The target is a haloacid dehalogenase-like hydrolase from Ruminococcus sp., possibly just one domain of it. The site is a mostly helical surface, with hydrophobic side chains in the middle and charged ones around the edge. The binder is a 65-residue minibinder that lays two helices against it. All structures and binding outcomes here are computed, not measured.

Target sequence: MKAFDFDNTLYRGESTVDLLIYVIRKNKRIALWMPVIFWNLIKYKLCIISGERMEAIAESFFKDISFDREELEKYVREFWQKNSCKLENAMLKRIGKDDLIITAGPSFLFEPIKHKLGTANLICSEVDIDKGKLVYLNFSSNKVKRFREVYGERKISAFYTDSYNDQAMMDISDKVFLIKIKRRKVKRIK

Starting binder: LRAWYAAVMRRGAILLAAYRRFVRRRRRNGDDDDDDDDDEERIEALERLVEIFRELADAVIEDDQ

Modelled complex:
């Protein structure tokens, strides 16, 4: 089983950020939350606050933001109409039916493009839209935790990622390939 | 709302500049090369966060015009 990150690996850029830029113009409550979220992200990167604290902030955001399911699904479809050209077809062609896409991106983002991914195997952050609940943040070691819950001790023969930041996934993978997506280059680093 | 975004942008830029200065001072005083790689990754992550927030601020401020 090969495993692929999504942002800057299969998609040119950061898809969750691109979606956020699109929807922030449509929802003032999201705009009120962004200074809080980004200031705390800076603190997190500087190790001033814990990952557990950052996750709690994300949970509070989703609980406070009352997404209308139909409206959110409409915005996501509109987003993909504009941004599907950013899907990197050369990398998507490497994905077989038994391969995995594993990402921190939210579940509702991927629904309109599932047919383009080449696999049904997808691990993402789990959001219950109707309840406004962040059920699972698929980030860092949580990627490995959910992977083990779904696939057990299955071997990851190769992991494709854009950065060194996914150390937990890299540790359980036999090979690691670094993607420079703007240059369309693949470099083995493990 | 506009003033709050501007204040967070200024503070983020100041904090990033302060962190860059801290990294330069540490390099002058006796480096460990392994720490240099971690420092550069953190600087890059912070630079990206500031850039993302700037894009969000532009989107919010332009709608208020």

Each trial is compared with the parent sequence, meaning the best design so far.

Trial 1 makes Y5V and E62Y, and the predicted effect is strongly negative. In the parent, binder Tyr5 lies against target Ala31, Met34 and Pro35 and hydrogen-bonds to the Ala31 backbone, while Glu62 pairs with target Arg25. Valine cannot make that side-chain bond, and tyrosine lacks the charge. The variant has no reliable pose, so either change could be responsible.

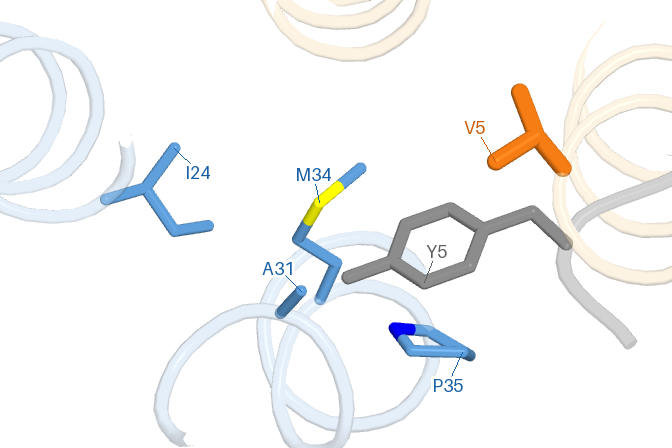
Y5V near target Ala31, Met34 and Pro35, with the old side chain gray, the new one orange and target residues blue. Throughout, dashed lines are the polar contacts of just the one model drawn; a bond that most other predictions lack is treated as absent in the text.

Trial 2, R48K with F53V, comes out far behind in the prediction, with no trustworthy placement. Binder Arg48 forms a salt bridge with target Glu14, and Phe53 rests on target Met34, Pro35 and Phe38. Lysine keeps the charge, whereas valine removes much of the hydrophobic bulk, making F53V the likelier culprit.

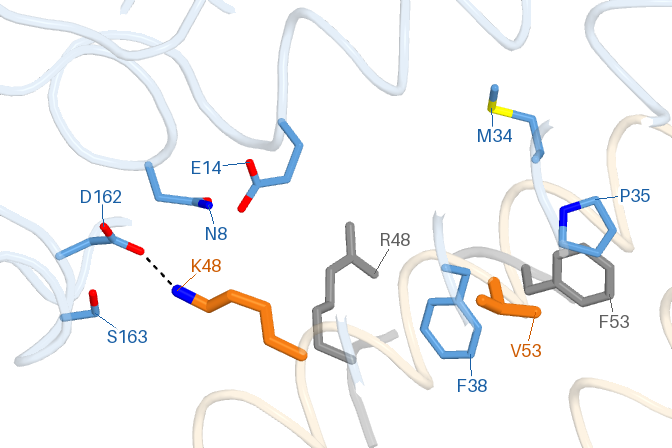
R48K and F53V with target Glu14, Met34, Pro35, Phe38 and Asp162.

Trial 3 combines V8T and L56F for a large predicted gain. Binder Val8 only grazes target Pro35, but Thr8 sits against Phe38 and Trp39. Phe56 keeps leucine's contacts with target Leu20, Ile21, Ile24 and Met34 and adds Val17, so the ring plausibly fills this hydrophobic patch better. Binder Leu15 also shifts from target Trp39 to Ile42. Both changes enter the parent sequence.

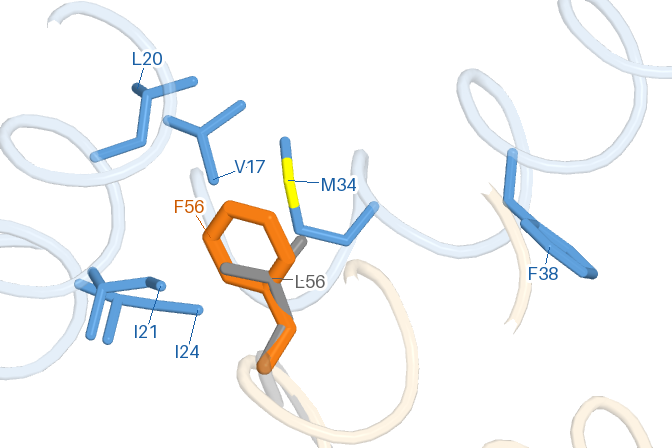
L56F among target Val17, Leu20, Ile21, Ile24 and Met34.

In trial 4, with E41R and A59E, predicted binding is stronger. Binder Arg41 keeps glutamate's contact with target Tyr164 and adds a hydrogen bond to Gln167. Ala59 hardly reaches the target, while Glu59 leans on Ile21 and forms a salt bridge with Arg25. Either new polar link could outweigh binder Val60 losing touch with target Ile24. Both changes are kept.

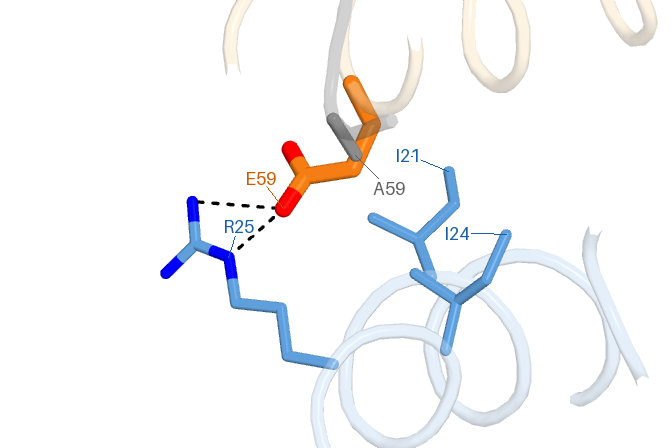
A59E beside target Ile21, Ile24 and Arg25.

Trial 5 brings R11K and L15D, a large predicted loss. In the parent, binder Arg11 lies along target Trp39 and Leu15 touches Ile42. Putting aspartate against a hydrophobic surface is probably costly, though the variant's pose is too uncertain to confirm that.

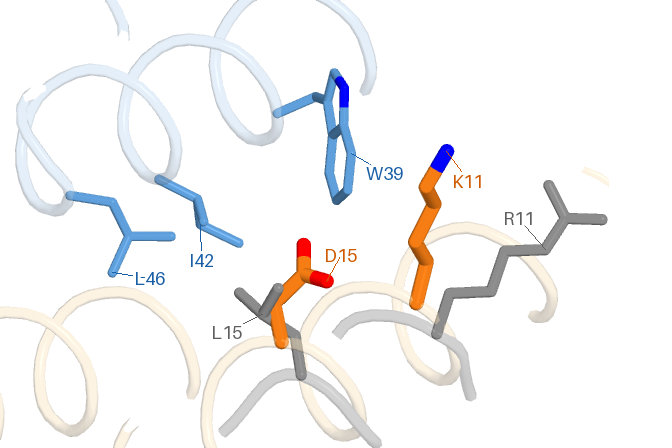
R11K and L15D near target Trp39, Ile42 and Leu46.

Trial 6, carrying R42A and F56Y, is expected to be a much weaker binder and finds no dependable pose. Binder Arg42 hydrogen-bonds to the backbone of target Lys45 and touches Leu46, which alanine is too short to reproduce. Tyr56 would bring a hydroxyl into the nonpolar patch around target Val17 and Leu20.

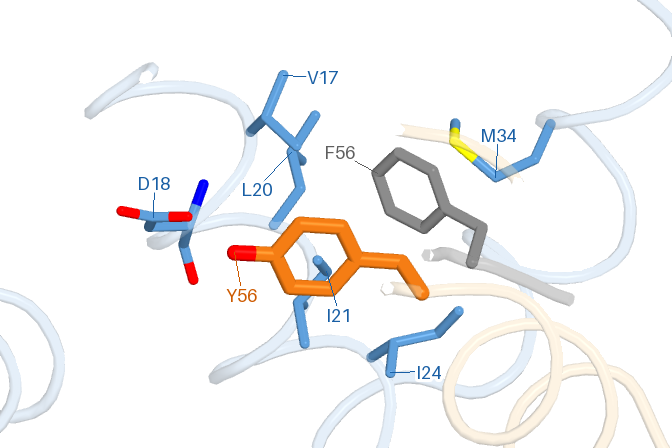
F56Y, overlaid on the parent's pose, with target Val17, Leu20, Ile21 and Met34.

Trial 7 pairs Y5V with F56Y, and the predicted effect is again strongly negative, without a credible pose. Losing the bond to target Ala31 and burying a hydroxyl near Leu20 are both plausible causes. Each change has now appeared in two heavy predicted losses, but never alone.

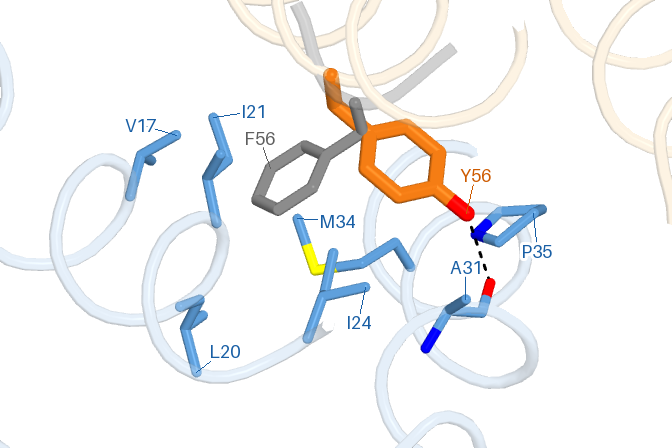
F56Y with target Val17, Leu20, Ile21, Ile24 and Met34.

With W4Y and F56I, trial 8 comes out behind in the prediction. Binder Trp4 spans target Leu32, Pro35 and Val36, whereas Tyr4 reaches only Pro35. Ile56 holds target Ile21 and Met34 but lets go of Val17 and Leu20. Both smaller side chains cover less hydrophobic surface, which probably explains the drop.

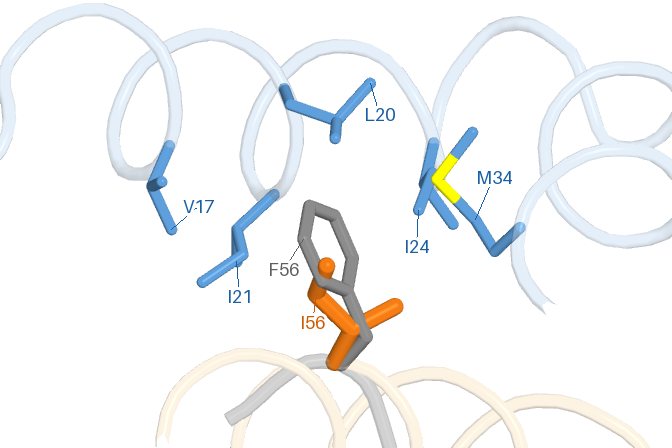
F56I facing target Val17, Leu20, Ile21 and Met34.

Trial 9 makes E55R and D63M, and the predicted effect is positive. Binder Glu55 sits uncomfortably close to the like charge of target Asp18. Arg55 turns that into a salt bridge while still touching Ile21. Met63 trades aspartate's salt bridge with target Lys28 for packing against Ile24, Arg25 and Lys28. The charge reversal is an appealing explanation, but the credit cannot be divided. The parent sequence takes both changes.

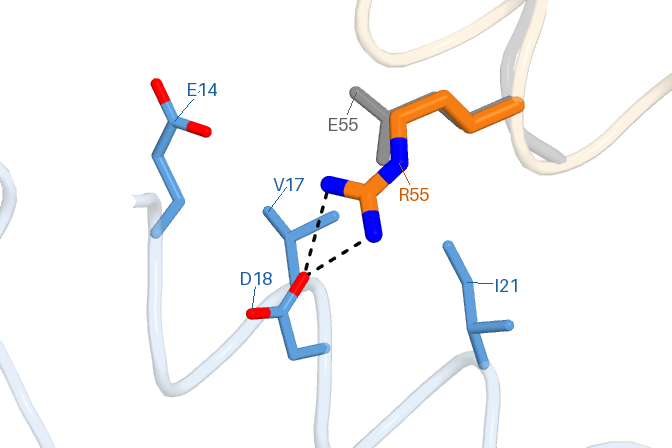
E55R near target Glu14, Val17, Asp18 and Ile21.

For trial 10, Y5W and R55L, predicted binding is much weaker. Binder Trp5 preserves tyrosine's contacts, including the hydrogen bond to target Ala31. Leu55 loses the salt bridge with target Asp18 and only brushes Ile21. That points toward position 55, although a cost from the bulkier Trp5 cannot be excluded.

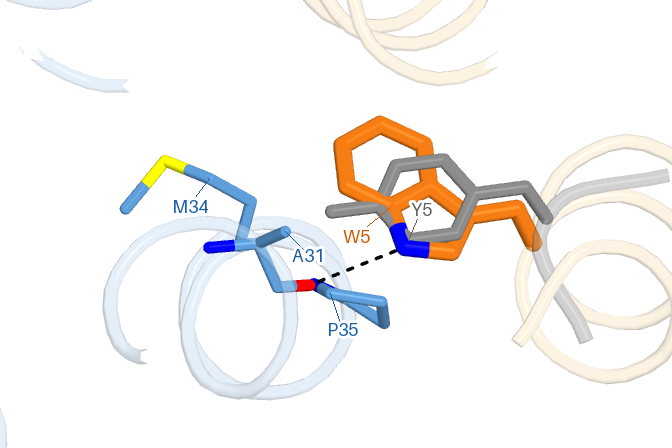
Y5W against target Ala31, Met34 and Pro35.

Trial 11 introduces L46I and F53Y, giving a predicted loss. Binder Ile46 still meets target Ile42 and Leu46, and Tyr53 still meets Met34, Pro35 and Phe38. These unchanged contacts do not explain the result, though the added hydroxyl or the different branching may fit less well.

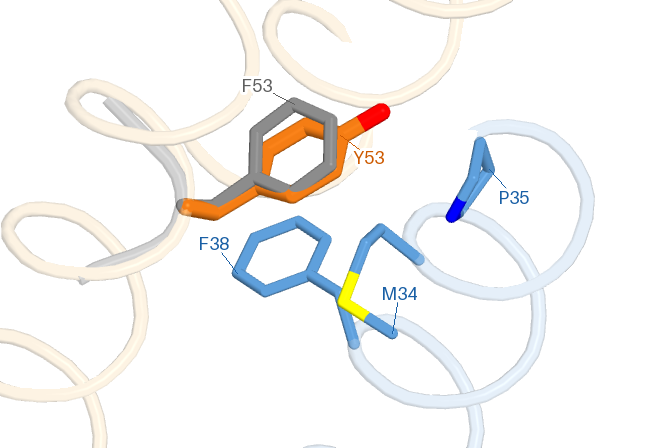
F53Y beside target Met34, Pro35 and Phe38.

Trial 12, W4Y with F53Y, is also expected to be a weaker binder than the parent. Binder Tyr4 again gives up target Leu32 and Val36, while Tyr53 keeps phenylalanine's neighbors. Reduced coverage at position 4 is the clearest difference, but trial 11 leaves Tyr53 under suspicion too.

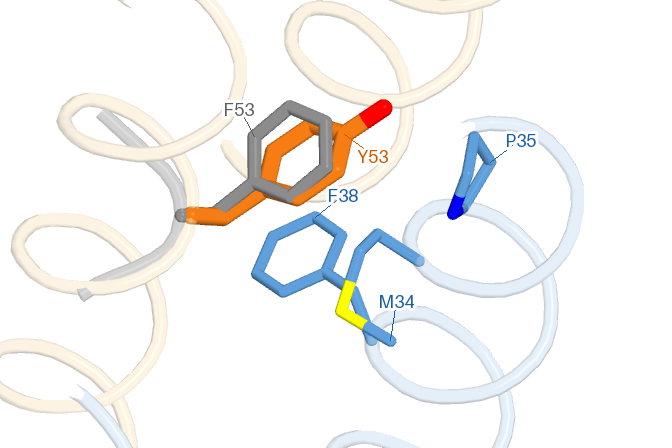
F53Y with target Met34, Pro35 and Phe38.

Trial 13 makes F22E and V50I, and predicted binding is essentially unchanged. Binder position 22 has no consistent target contact as either residue, and Ile50 touches target Phe38 just as valine does. With the interface apparently little affected, the parent sequence stays.

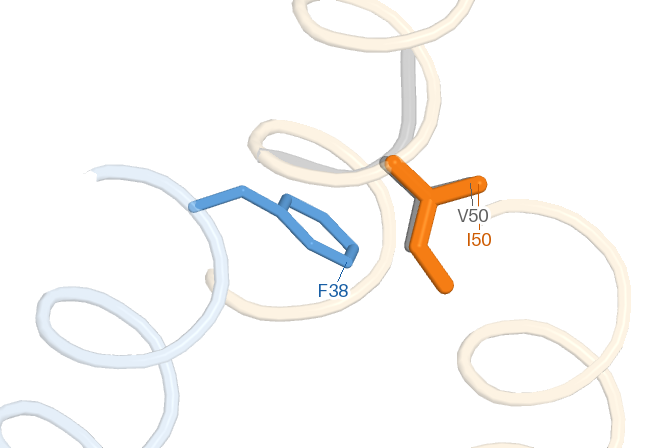
V50I next to target Phe38.

In trial 14, Y5F and R11V give a large predicted loss. Binder Phe5 still lies against target Ala31, Met34 and Pro35, but without the hydroxyl it loses the backbone hydrogen bond. Val11 still touches target Trp39, though it lacks arginine's length and charge. The missing bond is a reasonable suspect, but R11V may contribute.

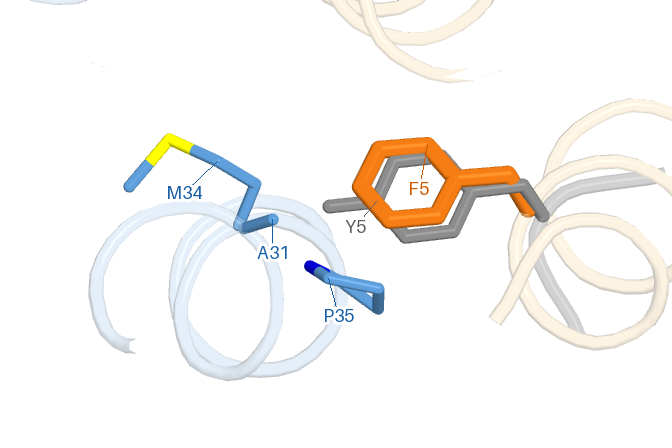
Y5F against target Ala31, Met34 and Pro35.

Trial 15, F53W with F56I, falls far behind in the prediction. Binder Trp53 keeps phenylalanine's partners, while Ile56 loses target Leu20. Binder Val50 also leaves target Phe38, and the salt bridge from Glu62 to target Arg25 disappears. The larger ring may be pushing the helix out of place while isoleucine underfills its patch.

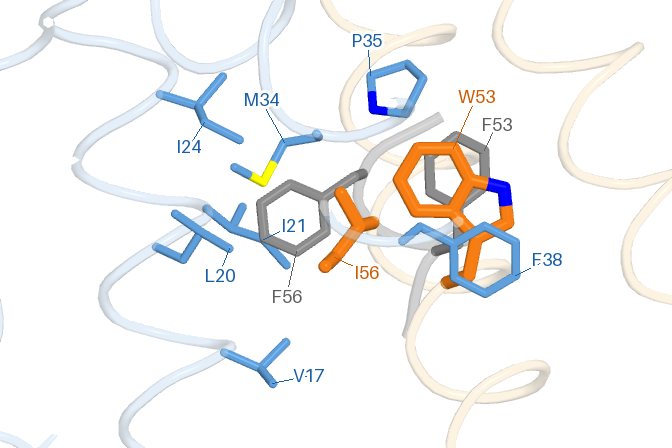
F53W and F56I with target Val17, Leu20, Ile21, Met34, Pro35 and Phe38.

The best design overall comes from trial 9 and carries V8T, E41R, E55R, L56F, A59E and D63M. It has a confidently modelled interface and is predicted to bind much more strongly than the start.

Final binder: LRAWYAATMRRGAILLAAYRRFVRRRRRNGDDDDDDDDDERRIEALERLVEIFRRFADEVIEMDQ

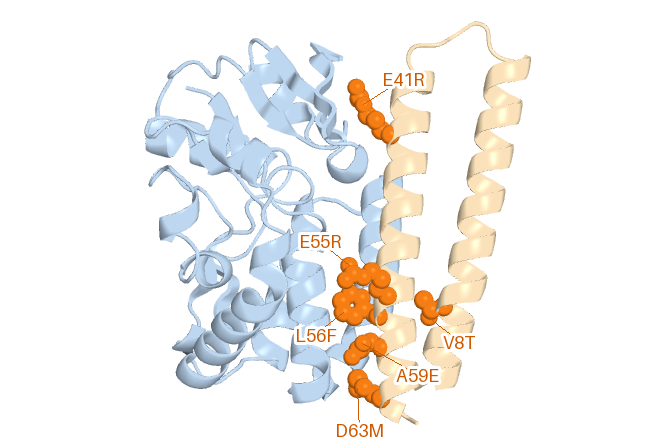
The final complex, with the target pale blue, the binder pale orange and side chains that differ from the start as orange spheres.

Since every change was tested with a partner, single-position preferences remain inferences. The predictions favor a hydrophobic center, with binder Phe53 on target Met34, Pro35 and Phe38, and Phe56 on Val17, Leu20, Ile21 and Met34, supported by binder Leu46 and Leu49. On the first helix, they favor a broad Trp4, Tyr5 with its bond to target Ala31, Thr8 and Arg11 against target Trp39, and a nonpolar Leu15.

Around the edge, they favor complementary side chains: binder Arg48 toward target Glu14 and Asp162, Arg55 toward Asp18, Glu59 and Glu62 toward Arg25, and Arg41 toward Gln167, with Met63 lying across Ile24, Arg25 and Lys28. Binder positions 22 and 50 appear more tolerant. The changes to avoid, as far as these predictions go, are shrinking the aromatic anchors, replacing either central phenylalanine even with another aromatic, putting a charge at position 15, and giving up the hydrogen bond at position 5 or the positive charge at 55.